# Fitting a helical minibinder to a GRAM domain-containing protein

The starting design was a 64-residue minibinder with three helices, the first of which lay along the target, a GRAM domain-containing protein from Bacteroidota. Every structure and outcome described here was computed, and none comes from a binding experiment.

Target sequence: MNKYLEQLLEIEIIAKSEPASMLHADNKRCNGRLILSGKRLLFICNGNENPEIDIDLDTINALAHESQFVDHNILTINYLQYETARFTVIDYDSWEIAIEHQRMTPHISAPSFLN

Starting binder: NNDETDMLYALQLTIRYIKKLMGGDEEASQAIIRGVFDYIDSLPDMKSAREAAISFLKIFKALN

The two are predicted to dock like this:
């Protein structure tokens, strides 16, 4: 398991983690994992030890559902004053719901395996 | 939740039960936690990793 993620598990509760691609301004992308906790959204490219991006949920100004070419599920995040991050995800709506839930009530819903 | 999310949620709870079981012995806790992570990393797929993480949770919860 990624060492940064192992350390994070000791101090934060992970709400969602999925395969995704990070889209750079030059249309380059890396495949990796998009990870949500009660505090942050982070992206780790496959094979890298450190996150490419680490977004404090409190700094997010807007979420947008975008489409580009064949990618119909682009999660676009405006954060800080002028920063933008873009990810191709499996399902935009599920990510929007998860992120907004953590921003409004920073607690993690129990997974089905606990029922 | 997907298999990876379930695995990570089960692992973060497992870690907390391990630390409670060891009574604040950080060295002992970290040795057991490393063993859990190494076992999860040895598994061939995320479905197996999820099931193992849930099994670890059940074991360590029961020992407390």
């Amino acid at each position: 398991m990624n060492k940064y993620l192992e350390q994070l598990l000791e101090i934060e509760i992970i709400a969602k983690s999925e395969p995704a691609s990070m889209l750079h301004a030059d249309n380059k992308r890396c495949n990796g994992r998009l990870i949500l906790s009660g505090k942050r959204l982070l992206f780790i490219c496959n094979g890298n030890e450190n996150p490419e991006i680490d977004i404090d949920l409190d700094t997010i100004n807007a979420l947008a559902h975008e489409s580009q070419f064949v990618d119909h599920n682009i999660l676009t995040i405006n954060y800080l004053q002028y920063e933008t991050a873009r990810f191709t995800v499996i399902d935009y709506d599920s990510w929007e719901i998860a992120i907004e839930h953590q921003r409004m009530t920073p607690h993690i819903s129990a997974p089905s395996f606990l029922n | 939740n997907n298999d990876e999310t379930d695995m990570l949620y089960a692992l973060q709870l497992t870690i907390r039960y391990i630390k409670k079981l060891m009574g604040g012995d950080e060295e002992a806790s970290q040795a057991i936690i490393r063993g859990v992570f190494d076992y999860i990393d040895s598994l061939p797929d995320m479905k197996s990793a999820r099931e193992a993480a849930i099994s670890f949770l059940k074991i360590f919860k029961a020992l407390n």

The binder's N2, E4 and T5 formed hydrogen bonds around target S17, while L8, Y9, Q12 and I15 covered a hydrophobic stretch including target L9, I13 and I14. Helix 2 set F37 against target M1, E6 and L9, and helix 3 reached target F113. Each mutant was compared with the template, meaning the best design so far.

## 1. K58->E

Computed binding went down with K58->E. Neither side chain at this helix 3 position kept in contact with the target, so the interface offered no explanation.

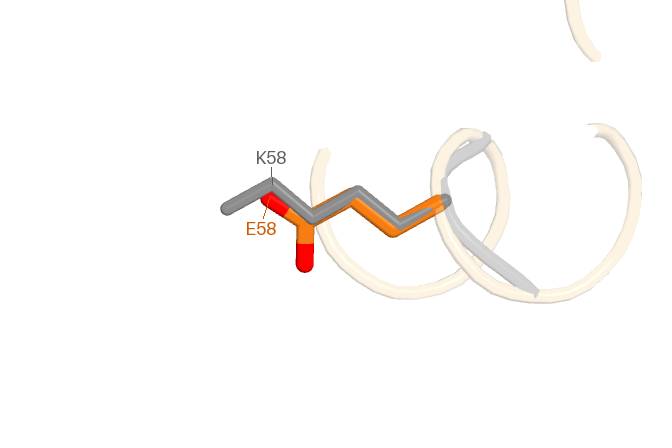
K58->E, with the old side chain in gray and the new in orange; target residues, blue in other close-ups, are too distant to appear. The close-ups each come from a single predicted structure, whose polar contacts are dashed; some don't hold up in repeat predictions, and the text doesn't count them.

## 2. F37->Y

The F37->Y mutant was superior by the score and became the template. Tyrosine added a hydroxyl to this helix 2 ring and rested against the same target residues, M1, E6 and L9. Binder I15 lost touch with target L9 and E10, leaving no obvious source for the gain.

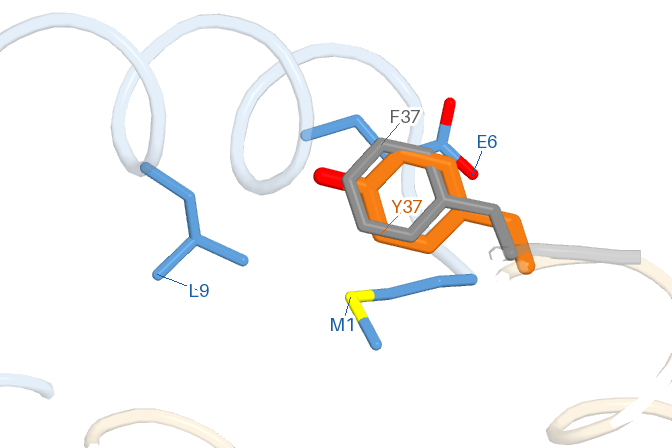
F37->Y beside target M1, E6 and L9.

## 3. D6->Y

With D6->Y, computed binding fell sharply. The helix 1 aspartate had leaned on target F113, but the mutant could not be placed reliably on the target. A large ring may not fit there.

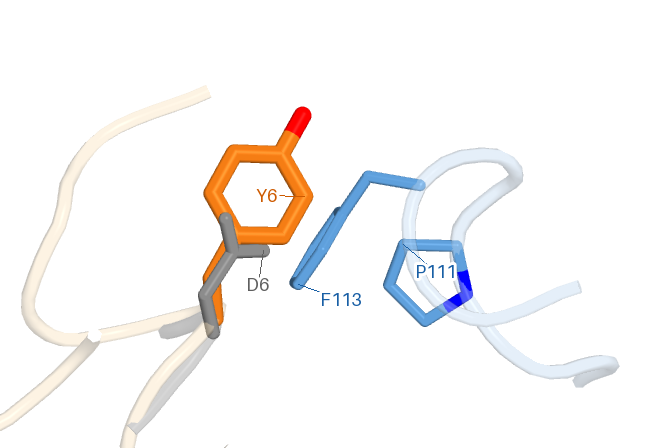
D6->Y with target P111 and F113.

## 4. N2->Y

N2->Y proved far inferior by the score. From the binder's opening loop, asparagine had hydrogen-bonded to the backbone of target S17. The mutant's position was uncertain, but this spot plausibly suits a compact amide better than an aromatic ring.

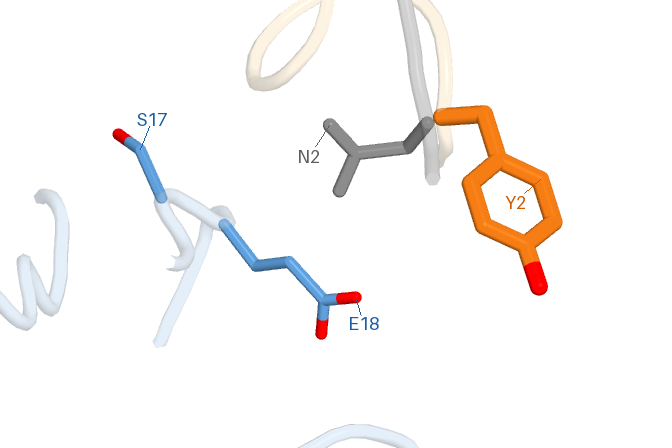
N2->Y near target S17 and E18.

## 5. L13->Y

Substituting L13->Y in helix 1 lowered computed binding. Tyrosine met target L114, as leucine had. Nearby, binder Q12 and R16 gained hydrogen bonds to the target backbone, Y9 traded target I13 for A110, and Q12 left target L9. These mixed changes did not single out a cause.

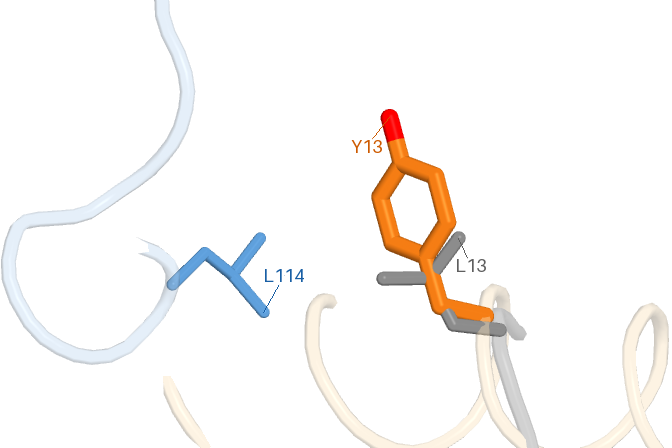
L13->Y next to target L114.

## 6. L57->F

Computed binding dropped steeply after L57->F. The helix 3 leucine had only grazed target F113 and L114, whereas phenylalanine pressed against both. Fuller contact did not help, perhaps because the ring crowded this edge of the interface.

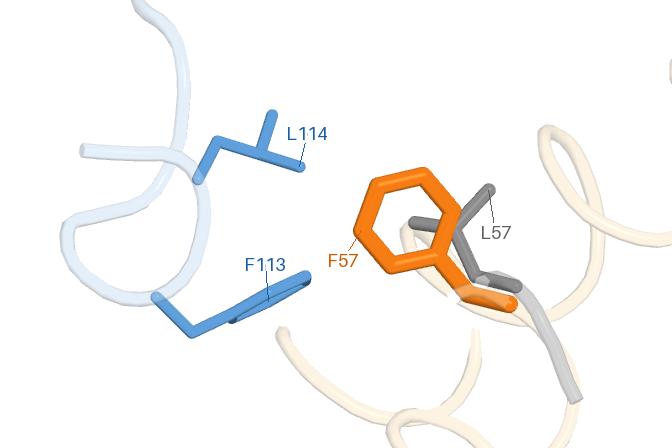
L57->F with target F113 and L114.

## 7. Q12->S

Q12->S raised computed binding and joined Y37 in the template. Glutamine had lain against target L9 and I13. Serine kept the I13 contact and hydrogen-bonded to the backbone of target I14.

Along helix 1, L13 gained contact with target I13, and I15 with target L9 and E10, although M7 and L8 left target M1 and Y9 left target L114. The shorter side chain may have let the middle of the helix settle closer while satisfying an exposed backbone group.

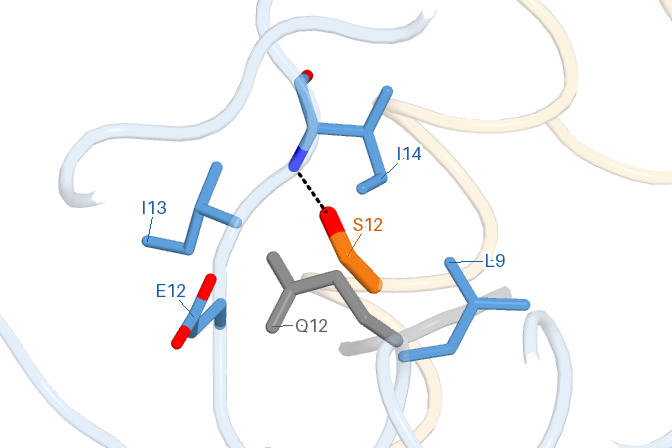
Q12->S among target L9, E12, I13 and I14.

## 8. Q30->R

Q30->R left computed binding about level, and the template stayed. The helix 2 glutamine's hydrogen bond to target E10 disappeared, and arginine found no lasting partner. Binder E26 also ceased to sit near target E10, so reduced repulsion may have offset the loss.

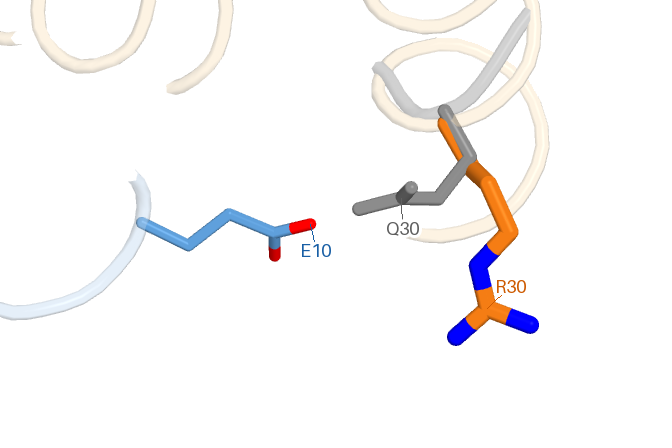
Q30->R and target E10.

## 9. T5->L, Y9->E and S12->V

Together, T5->L, Y9->E and S12->V sent computed binding far down. T5 and S12 had bonded to the backbone of target S17 and I14, respectively, and Y9 had covered target I13. No dependable arrangement emerged for the mutant. Removing hydroxyls and putting a charge by a hydrophobic surface could both hurt, but their effects were not separated.

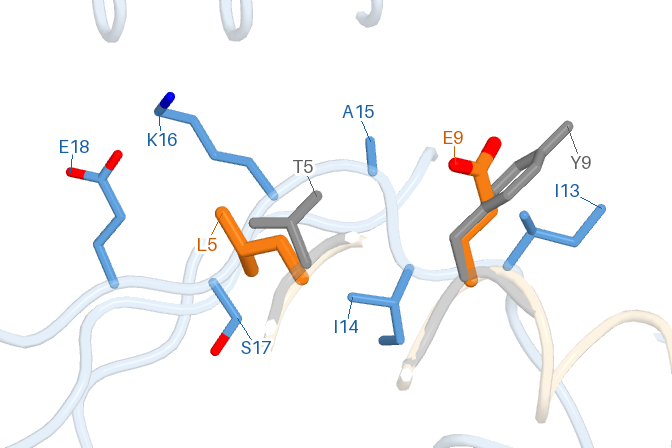
Y9->E and T5->L, with the mutant overlaid on the earlier pose beside target I13 through E18.

## 10. S48->A

The score hardly distinguished S48->A from the template, which was retained. Neither serine nor alanine at this helix 3 site engaged the target consistently.

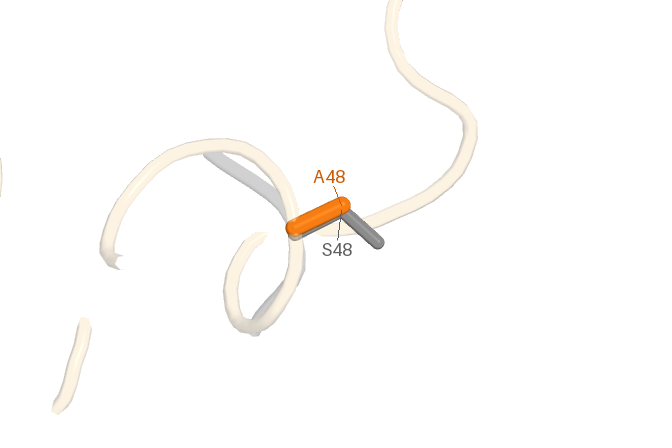
S48->A, with no target residue near enough to draw.

## 11. L13->Y with S12 present

On the S12 template, L13->Y made little difference to computed binding and was not kept. Leucine had touched target I13. Tyrosine also reached target A110, P111 and L114 and bonded to the S109 backbone, while binder K61 bonded to target N115. The earlier penalty was gone in this setting, yet the broader contact brought no gain.

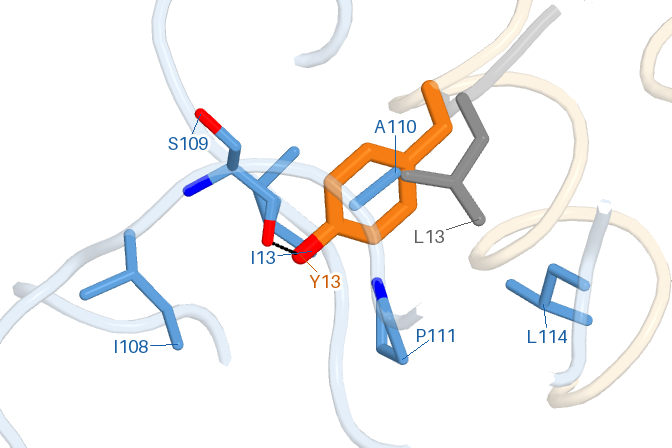
L13->Y amid target I13, I108, S109, A110, P111 and L114.

## 12. Q30->E

By the score, Q30->E was greatly inferior. A hydrogen bond to target E10 gave way to a close pairing of negative charges, even as binder E26 lost its proximity to that residue. Arginine had shed the same bond harmlessly, making repulsion the likelier cause.

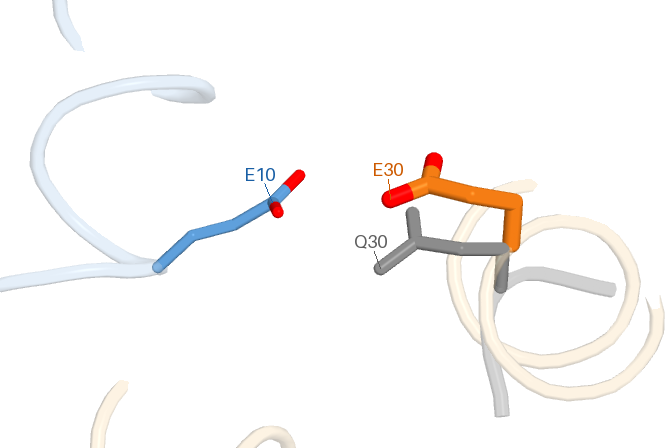
Q30->E alongside target E10.

## 13. L8->V, G23->A and E26->T

A large fall in computed binding followed L8->V, G23->A and E26->T. Leucine had spanned target L5, L9 and I14, but the shorter valine reached only I14. Binder N2 also lost its bond to target S17. Loop position 23 had no stable contact either way, and T26 removed a negative charge near target E10. Lost hydrophobic coverage seems the best explanation, though L8->V was never tested alone.

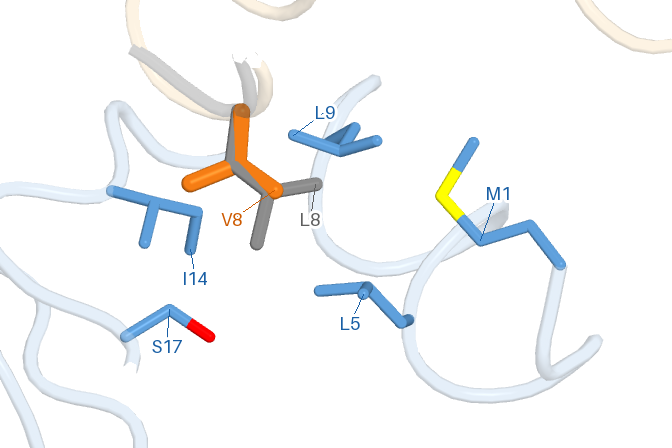
L8->V with target M1, L5, L9, I14 and S17.

## 14. K58->E with S12 and Y37 present

This time K58->E left computed binding essentially unchanged, so the template stood. Position 58 again had no regular target partner, although binder R16 and Y17 picked up contact with target L114. The cost seen earlier apparently depended on the surrounding design.

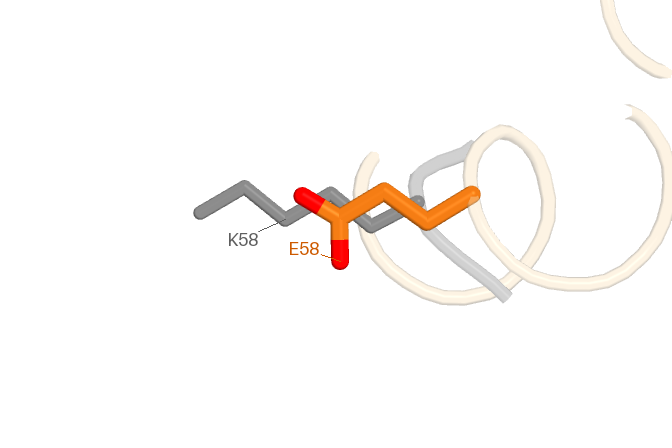
K58->E, with no target residue within drawing range.

## 15. N2->D

Computed binding plunged with N2->D. Asparagine had hydrogen-bonded to target E18 and the S17 backbone. Aspartate made neither bond and put a negative charge beside E18. Since the two side chains are similar in size, the neutral, hydrogen-donating amide was probably what mattered.

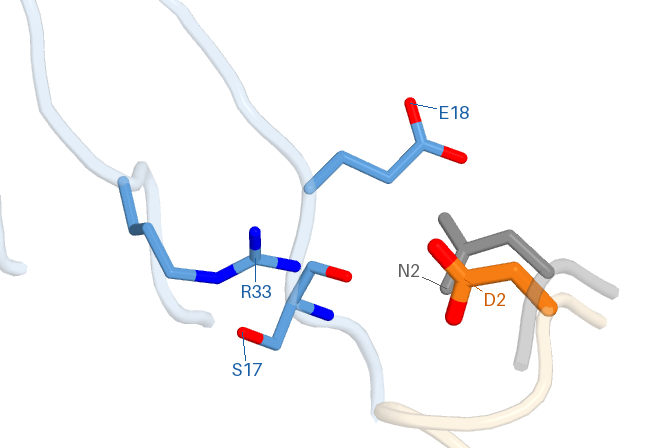
N2->D near target S17, E18 and R33.

## 16. Y37->W

The Y37->W mutant scored far below the template. Tryptophan still met target M1, E6 and L9 but lacked the bond that tyrosine now made to the E6 backbone. That loss may have contributed, or the larger ring may have fitted poorly.

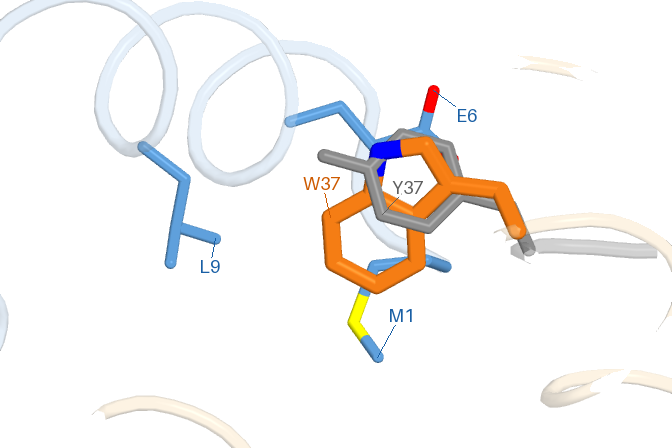
Y37->W beside target M1, E6 and L9.

## 17. S12->R

S12->R drove computed binding down heavily. Serine had nestled against target I13 and bonded to the I14 backbone, whereas the mutant had no trustworthy placement. Given that serine also outperformed glutamine, space here is probably tight.

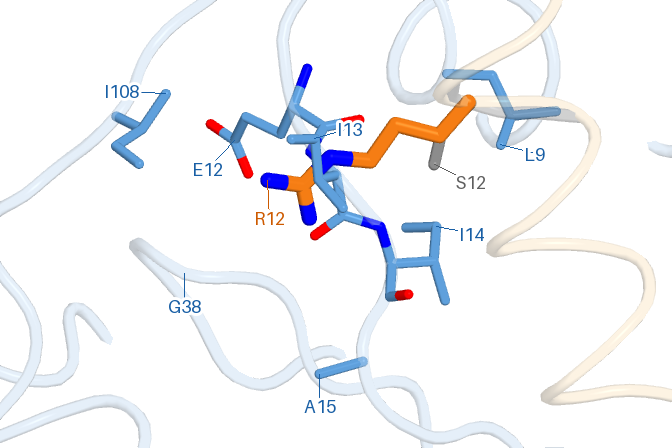
S12->R overlaid on the earlier pose, with target L9, E12 through A15, G38 and I108.

## 18. Q30->R, Y37->F and S48->A

Combining Q30->R, Y37->F and S48->A made computed binding go up, and all three entered the template. Phenylalanine stayed against target M1, E6 and L9 without tyrosine's backbone bond. Neither R30 nor A48 held on to the target, so the Q30 bond to target E10 was lost. Elsewhere, binder L11 gained contact with target L9, and binder E26 no longer sat near target E10.

Q30->R and S48->A had each been neutral alone, and Y37->F reversed an earlier gain, so the credit belongs to the combination. With tyrosine's bond dispensable here, bulk looks the better explanation for tryptophan's result.

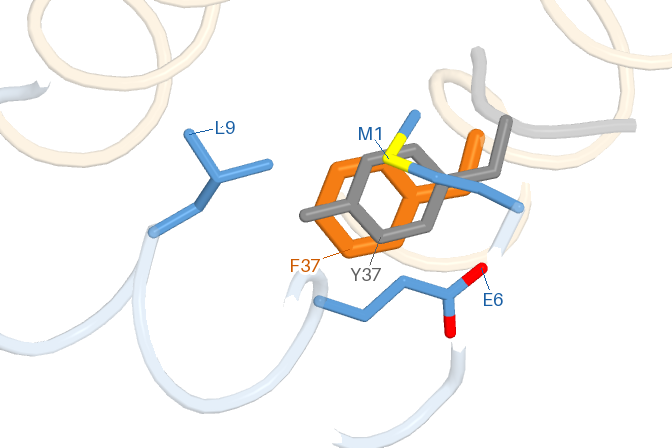
Y37->F beside target M1, E6 and L9.

## 19. E4->V, L11->F and L57->F

The mutant carrying E4->V, L11->F and L57->F was far inferior by the score, and it sat differently on the target. Valine gave up glutamate's hydrogen bond to target S17 and salt bridge to target R33. Position 11 lost target L9, and position 57 moved from target L114 to E96 and I97. L57->F had already hurt alone, but any of the three could have contributed to the shift.

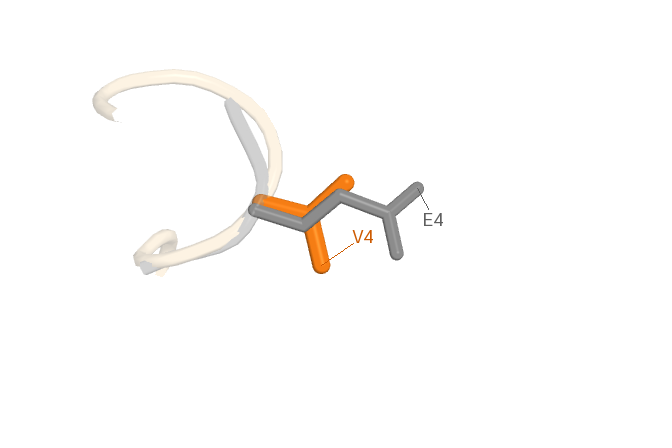
E4->V, with the old binder overlaid on the new pose and no target residue close enough to show.

## The best design

Mutant 18 was the best overall, far superior to the start by the score and with a confidently predicted interface. Its net substitutions were Q12->S, Q30->R and S48->A.

Final binder: NNDETDMLYALSLTIRYIKKLMGGDEEASRAIIRGVFDYIDSLPDMKAAREAAISFLKIFKALN

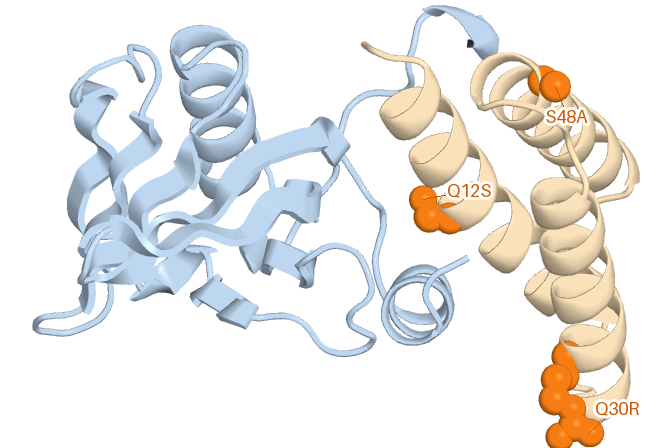
The whole final complex, with the target pale blue, the binder pale orange and side chains that differ from the start as orange spheres.

## What this target wants

The predictions favor an interface carried by helix 1. At its start, they prefer a neutral amide at binder position 2, facing target S17 and E18. The best design also retained E4, paired with target R33, and T5, bonded to the S17 backbone, though these were changed only in combinations. Further along, binder L8, Y9, L11, L13 and I15 supplied hydrophobic cover around target L9, I13 and I14. In their midst, position 12 did best as a small serine bonded to the I14 backbone.

Around this core, the models favor phenylalanine or tyrosine at binder position 37 and leucine at 57. Basic binder residues complemented the target's acidic patch, with K19 pairing with target E10 and R34 with target E6, while R16 bonded to nearby backbone. Those three were never varied.

The predictions argue against acidic side chains at binder positions 2 and 30, next to target glutamates, and against bulky replacements at 2, 6, 12, 37 and 57. Shortening L8 is also suspect. Extra contact alone, as at positions 13 and 57, was not enough to raise computed binding.